# Shaping a minibinder for a cyanobacterial protein E-like domain

The binder covers a patch of beta strands and neighbouring loops, where hydrophobic side chains lie among charged ones. This surface belongs to the target, a surface-adhesin protein E-like domain-containing protein from Cyanobacteriota. Every structure and binding effect described here is computed rather than measured.

Target sequence: MTATRKALYGFLVFFALTLSACAQTTSTPEASGEWIPVGETKDKNIISIDTGKYSKKDKTATVWVRVDYTTQSKPTVNAIQFYGKFDCDRETYQIERKMQLGLQGETLHDEIIKMESQKPPSDSTEGVVLERVCFENKAGNRF

Starting binder, a helical chain of 64 residues: SPEEKVKELVELYKEGKLSYEQAIFEFVDYLKEIAKKEGKTYMQVFKENLNLFAELFRLLDEAA

Predicted starting complex, target first:
Amino acid sequence: MTATRKALYGFLVFFALTLSACAQTTSTPEASGEWIPVGETKDKNIISIDTGKYSKKDKTATVWVRVDYTTQSKPTVNAIQFYGKFDCDRETYQIERKMQLGLQGETLHDEIIKMESQKPPSDSTEGVVLERVCFENKAGNRF
Amino acid sequence: SPEEKVKELVELYKEGKLSYEQAIFEFVDYLKEIAKKEGKTYMQVFKENLNLFAELFRLLDEAA
Repeated sequence: MTATRKALYGFLVFFALTLSACAQTTSTPEASGEWIPVGETKDKNIISIDTGKYSKKDKTATVWVRVDYTTQSKPTVNAIQFYGKFDCDRETYQIERKMQLGLQGETLHDEIIKMESQKPPSDSTEGVVLERVCFENKAGNRF
Repeated sequence: SPEEKVKELVELYKEGKLSYEQAIFEFVDYLKEIAKKEGKTYMQVFKENLNLFAELFRLLDEAA
């Protein structure tokens, strides 16, 4: 009886520790999958934001951005996703996490990014998203 | 069909009955309905129609 209880208790603690370790894979929220296209790159790749996990406070927007390739420039990468922090007053961005997705949606690369704030080029992915999340447009967004 | 829907939304935009962003949201809603009818996820239908999103942006920009 005593050995069985200790073994069961040890198993539960071990099992809980392993589950906790697996659950601690990221510091950013998971994308919701509610992708809304907001523009395209000059190469006609589709830029989307995740409106389900979008947050804007004090002129700072945080949002997952996804770029889907419409023409294959890399044979194994189908899309990229990045978690961006956009400062609407400074008109700058920081990428905090970046992922590369394979042809079947599998994660090929997942990296935490530490970078300084930058002003994006006007026609870059980050520039398109900055415009969409920072500035009111004539039609009103459904964010 | 998705191709016919793109043409419909672009015509409504040209007639001033939809805004640029409304046309995009209406196409997304249309694809969500297709996903529901076909037992697919939205992302499956989204990926199947990436070229039509590019076409939609191109036609809306030409009409602007």

Each round mutates the best design so far and is compared with it.

## Round 1

How do F53Y and F57T change affinity for the target?

Result: They are predicted to lower it sharply.

Both original phenylalanines, in binder helix 3, rest on target Pro37 and Ile46, and Phe57 also covers target Val38 and Gly39. The variant has no reliable pose. Adding hydroxyls and removing a ring probably suits this hydrophobic patch poorly.

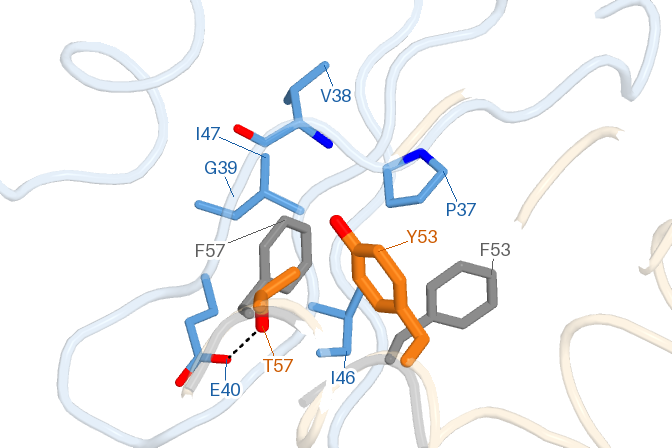
F57T and F53Y near target Pro37 and Ile46, with old side chains gray, new ones orange and target residues blue. Throughout, dashed lines are the polar contacts of just the one model drawn; the text goes by what most predictions agree on, which may be fewer bonds.

## Round 2

What do D29Q and M43F mean for predicted binding?

Result: Decline.

Binder Asp29, in helix 2, has no steady partner, while Met43, in helix 3, lies against target Trp35 and Arg66. The variant cannot be placed confidently. A rigid ring may fit worse than flexible methionine, though either mutation could be responsible.

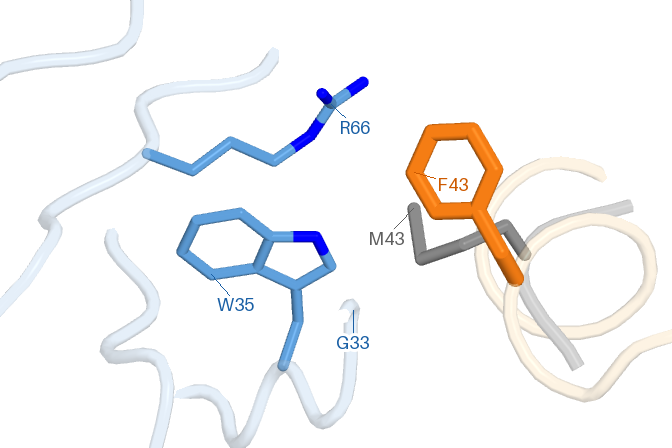
M43F near target Trp35 and Arg66.

## Round 3

Do F46V and L50S undermine what the best design so far does well?

Result: Yes, predicted binding weakens.

In binder helix 3, Val46 keeps the phenylalanine's contact with target Pro37. Leu50 packs against target Ile46, Asp68 and Thr70, but serine only grazes Glu40 and Ile46. The binder shifts, and its Lys47 loses a salt bridge to target Asp68. The smaller side chains probably underfill the interface.

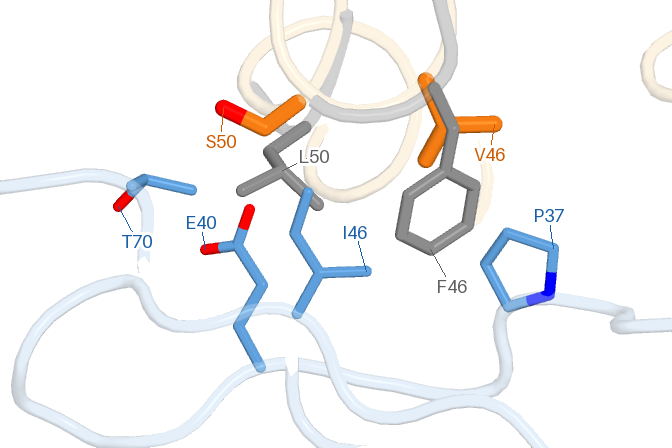
L50S and F46V near target Pro37 and Ile46, with the old binder overlaid on the new pose.

## Round 4

Would you call Y42L with F57P favourable for binding?

Result: No, the prediction is strongly unfavourable.

Binder Tyr42, in helix 3, hydrogen-bonds to the backbone of target Trp35, which a leucine side chain cannot do. Proline removes the ring at 57 and may distort the helix. No dependable pose emerges.

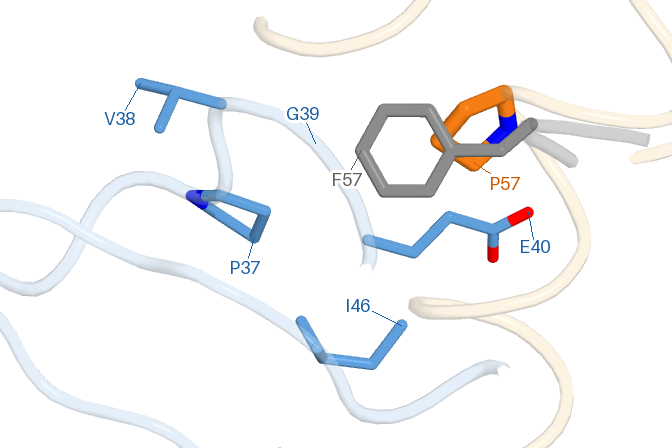
F57P, overlaid on the earlier pose, near target Pro37 and Ile46.

## Round 5

What do L50R and F57K do to affinity?

Result: They probably reduce it greatly.

Both replace hydrophobic binder residues that touch target Ile46, and the variant's position becomes uncertain. Although target Glu40 and Asp68 are nearby, positive charges seem a poor substitute for that packing.

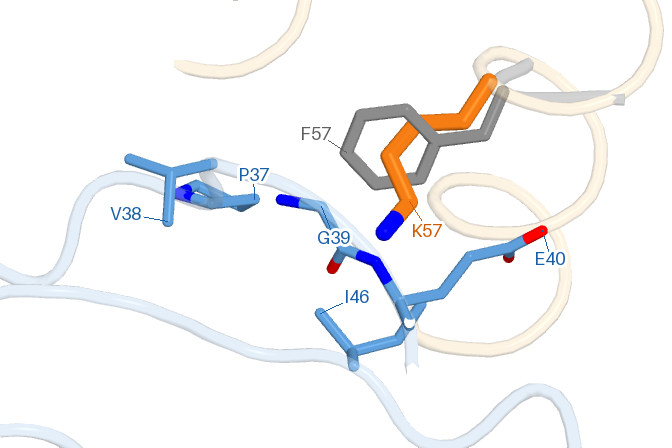
F57K, overlaid on the earlier pose, near target Pro37, Glu40 and Ile46.

## Round 6

Which word sums up the predicted effect of F25D and A54E?

Result: Negligible.

In binder helix 2, Asp25 gives up the phenylalanine's contact with target Ile36. In helix 3, Ala54 hardly reaches the target, whereas glutamate puts a negative charge near target Glu40. Both look costly, so the contacts do not explain the tie. The starting design stays.

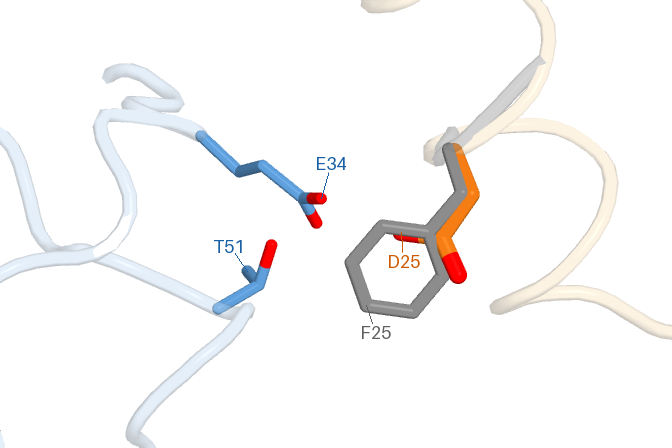
F25D near target Glu34 and Thr51, with the old binder overlaid on the new pose.

## Round 7

Do K47L and F57R erode the binder's hold?

Result: Yes, they are expected to loosen it.

Binder Lys47, in helix 3, pairs with target Asp68 and hydrogen-bonds to Asn78, despite the like charge of target Arg66 nearby. Leucine can make neither bond, and arginine replaces the ring at 57. With no trustworthy pose, either loss may matter.

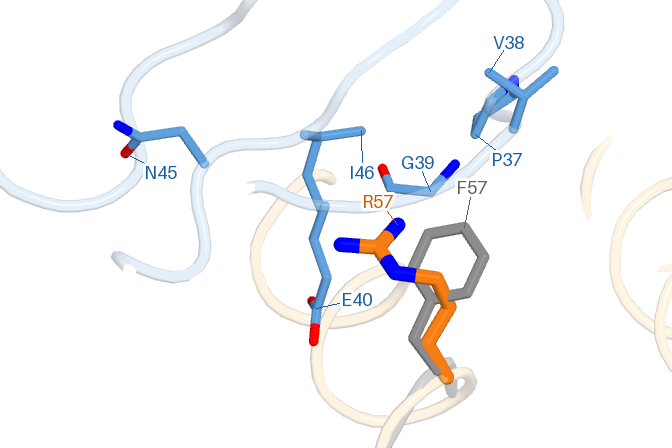
F57R, overlaid on the earlier pose, near target Pro37, Glu40 and Ile46.

## Round 8

Could you say whether L50V and A54R favour binding?

Result: They are predicted to be unfavourable.

Valine has less reach toward target Ile46 than binder Leu50 and suits a helix less well. Arginine may crowd the space that binder Ala54 leaves beside target Glu40 and Lys44. These remain guesses, as the variant finds no clear placement.

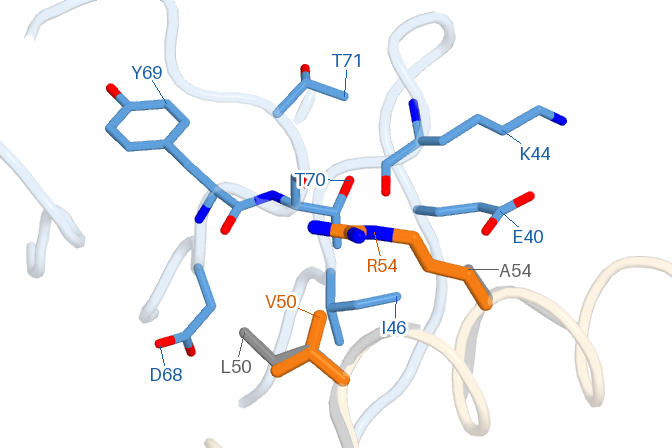
L50V and A54R, overlaid on the earlier pose, near target Glu40, Lys44, Ile46 and Asp68.

## Round 9

How does affinity respond to S19P and F25Y?

Result: It probably rises, and both mutations are kept.

Binder position 19, in a loop, makes no steady contact as either residue, and Tyr25 retains the packing on target Ile36. Elsewhere, binder Tyr20 gains contact with target Ala139, and binder Ile24 with target Pro37. Proline might steady the approach to helix 2, but its contribution is not isolated.

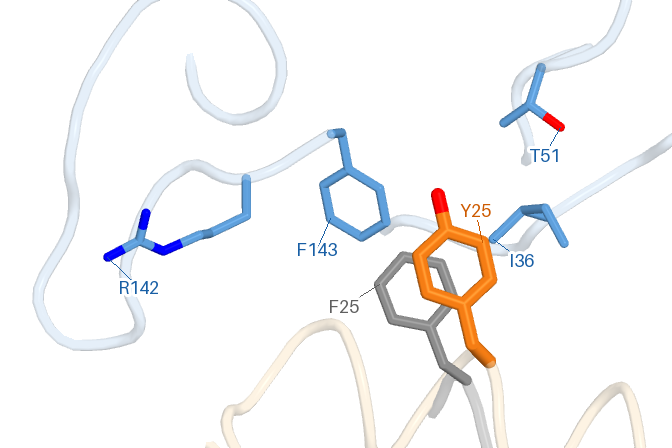
F25Y near target Ile36, Arg142 and Phe143.

## Round 10

What is the modelled binding consequence of Y42L alone?

Result: Decline.

Leucine loses the hydrogen bond to the backbone of target Trp35 and finds no lasting replacement. The binder shifts, trading several contacts and parting its Ile24 from target Pro37. The tyrosine therefore seems to help hold the pose.

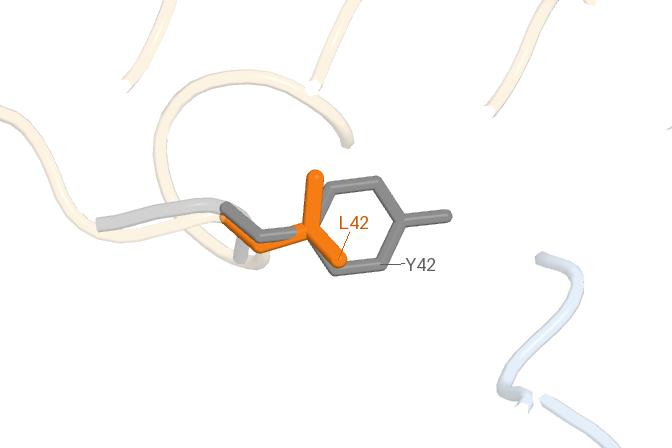
Y42L, with the old binder overlaid on the new pose and no target residue close enough to draw.

## Round 11

Do F46L and N51K undercut the best design so far?

Result: Yes, severely, according to the prediction.

Binder Phe46 now spans target Pro37 and Asp68, but leucine reaches only Pro37. In the same helix, Asn51 brushes target Thr70, while lysine has no steady contact. The pose moves and binder helix 2 loses several contacts, perhaps because the ring helps seat the binder.

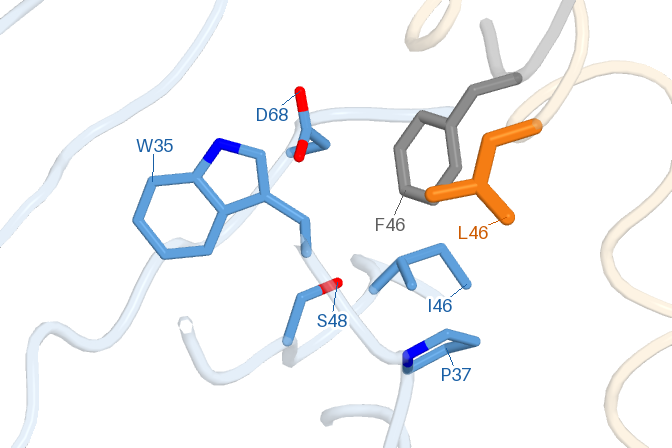
F46L near target Trp35, Pro37 and Asp68.

## Round 12

Would you judge E21M a favourable change for binding?

Result: Yes, it is predicted to be favourable and is carried forward.

Binder Glu21, in helix 2, lies along target Asn141 to Phe143 and hydrogen-bonds to the Arg142 backbone. Methionine instead packs against target Val38, while binder Tyr25 picks up packing and a backbone hydrogen bond at Arg142. A flexible hydrophobic side chain apparently suits this spot better.

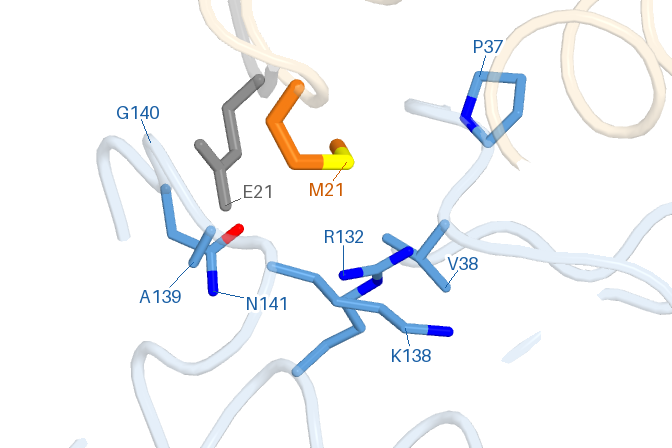
E21M near target Val38, Arg132 and Asn141.

## Round 13

How do M21E and Y25R alter affinity?

Result: A steep drop is predicted.

Binder Glu21 leaves target Val38 for Arg142 and Phe143, undoing the previous gain. Arg25 only skims target Ile36 and Thr51, losing the tyrosine's hold on Arg142. Repulsion between the two arginines could add to the cost.

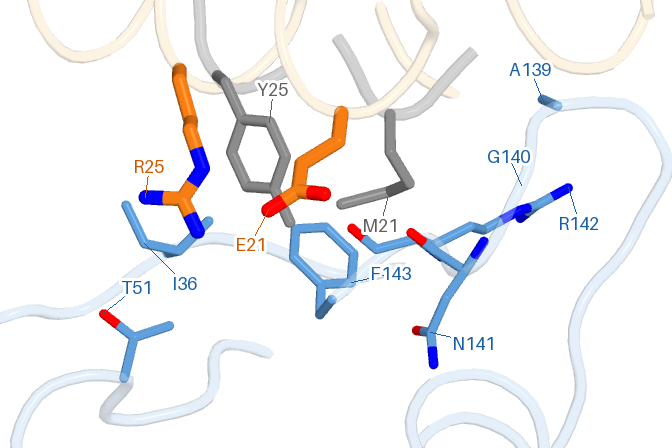
M21E and Y25R near target Ile36, Arg142 and Phe143.

## Round 14

What verdict describes the expected effect of I24V on binding?

Result: Minimal.

In binder helix 2, valine packs on target Pro37 as isoleucine does, so the extra carbon seems dispensable. Binder Met21 gains a backbone hydrogen bond to target Ala139, and binder Val28 moves from target Ile36 to Pro37. With no clear benefit, Ile24 stays.

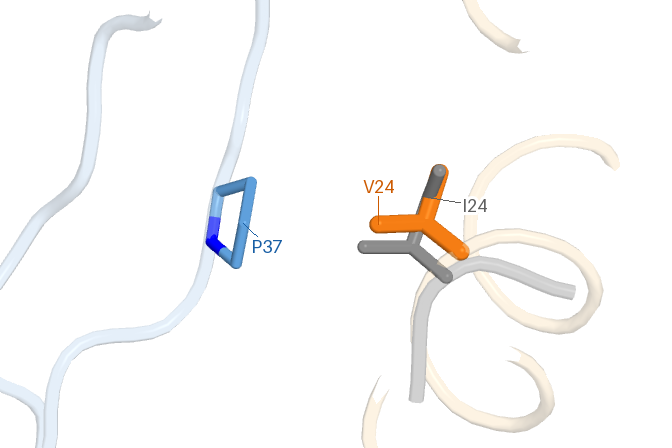
I24V beside target Pro37.

## Round 15

Does F57Y compromise what the binder already does well?

Result: Yes, predicted binding falls heavily.

Binder Tyr57 hydrogen-bonds to the backbone of target Gly39 and packs on Gly39 and Glu40, but abandons the phenylalanine's contacts with Pro37 and Val38. This lone mutation suggests that the hydrophobic packing is worth more than the new bond.

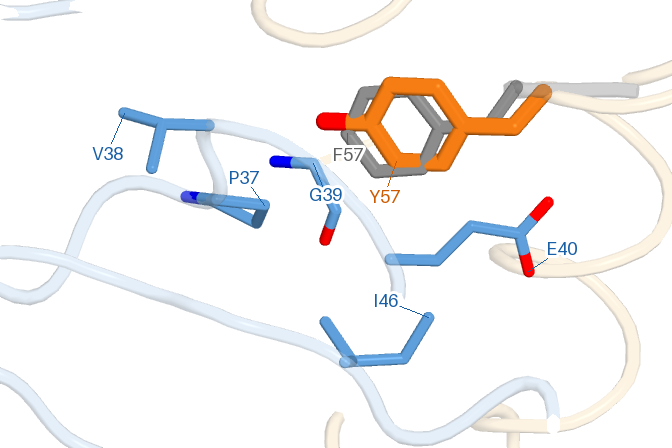
F57Y near target Pro37, Val38, Gly39 and Glu40.

## Round 16

Do you expect M21R and V28Y to favour binding?

Result: They are computed to be very unfavourable.

In binder helix 2, Met21 rests on target Val38 and Val28 on target Ile36. Arginine brings positive charge toward target Arg132 and Arg142, and tyrosine may be too bulky. No convincing pose is available to test either idea.

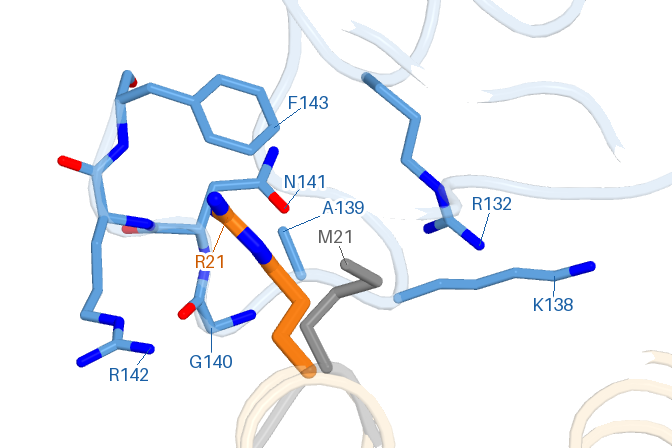
M21R, overlaid on the earlier pose, near target Arg132, Arg142 and Phe143.

## Round 17

How do Y25F and N51K affect affinity?

Result: They probably raise it, and both are kept.

Binder Phe25 loses the tyrosine's hydrogen bond but adds target Ala139 and Phe143 to its contacts with Ile36 and Arg142. Binder Met21 also reaches target Phe143. Lys51, like asparagine, scarcely meets target Thr70. The broader packing plausibly explains the gain, though neither mutation is tested alone.

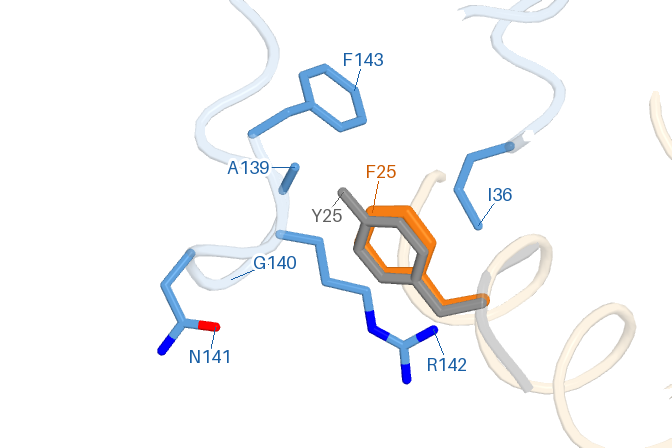
Y25F near target Ile36, Ala139, Arg142 and Phe143.

## Round 18

How does predicted binding fare with Y20M and E33R?

Result: Worse.

Both sit in binder helix 2. Position 20 contacts target Arg132 only lightly as either residue, and 33 has no steady partner. Yet target Arg142 loses its packing with binder Phe25 and its salt bridge with binder Asp29, suggesting an indirect effect.

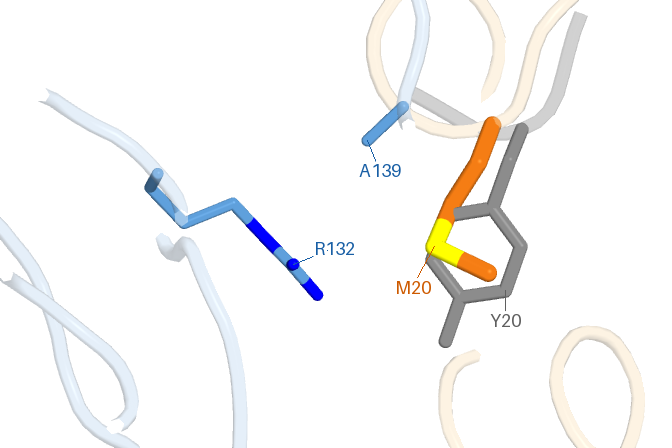
Y20M near target Arg132 and Ala139.

## What this target wants from a binder

The best design overall comes from round 17. It carries S19P, E21M and N51K, with position 25 back to phenylalanine. It has a confidently modelled interface and is predicted to bind far better than the start.

Final sequence: SPEEKVKELVELYKEGKLPYMQAIFEFVDYLKEIAKKEGKTYMQVFKENLKLFAELFRLLDEAA

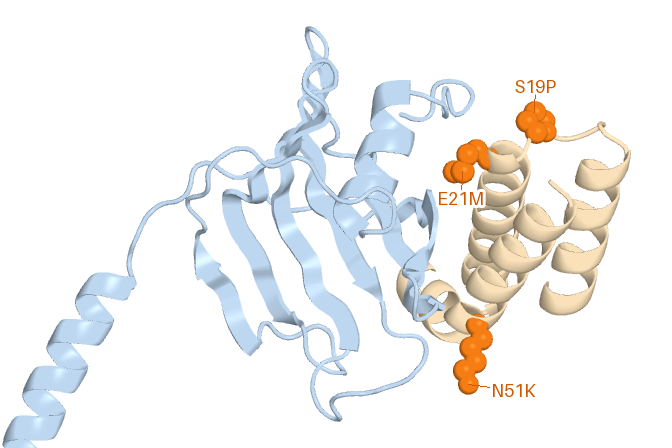
The whole final complex, with the target pale blue, the binder pale orange and side chains that differ from the start as orange spheres.

The predictions favour hydrophobic cover over target Pro37, Val38 and Ile46, supplied by binder Phe46, Leu50, Phe53 and Phe57. The evidence is clearest at 57, where even tyrosine is costly. In helix 2, they favour methionine at 21 and an aromatic ring at 25, reaching target Val38, Ile36 and the loop around Phe143. Isoleucine or valine serves at 24.

Around this core, the best model keeps binder Val28 on target Ile36 and binder Met43 on target Trp35. Its polar anchors are binder Tyr42 to the target Trp35 backbone, binder Lys47 to target Asp68 and Asn78, and binder Asp29 to target Arg142.

The predictions argue against removing the Tyr42 hydrogen bond, shrinking or charging the helix 3 core, and placing arginine at 21 or 25, although the last two lessons rest on paired mutations.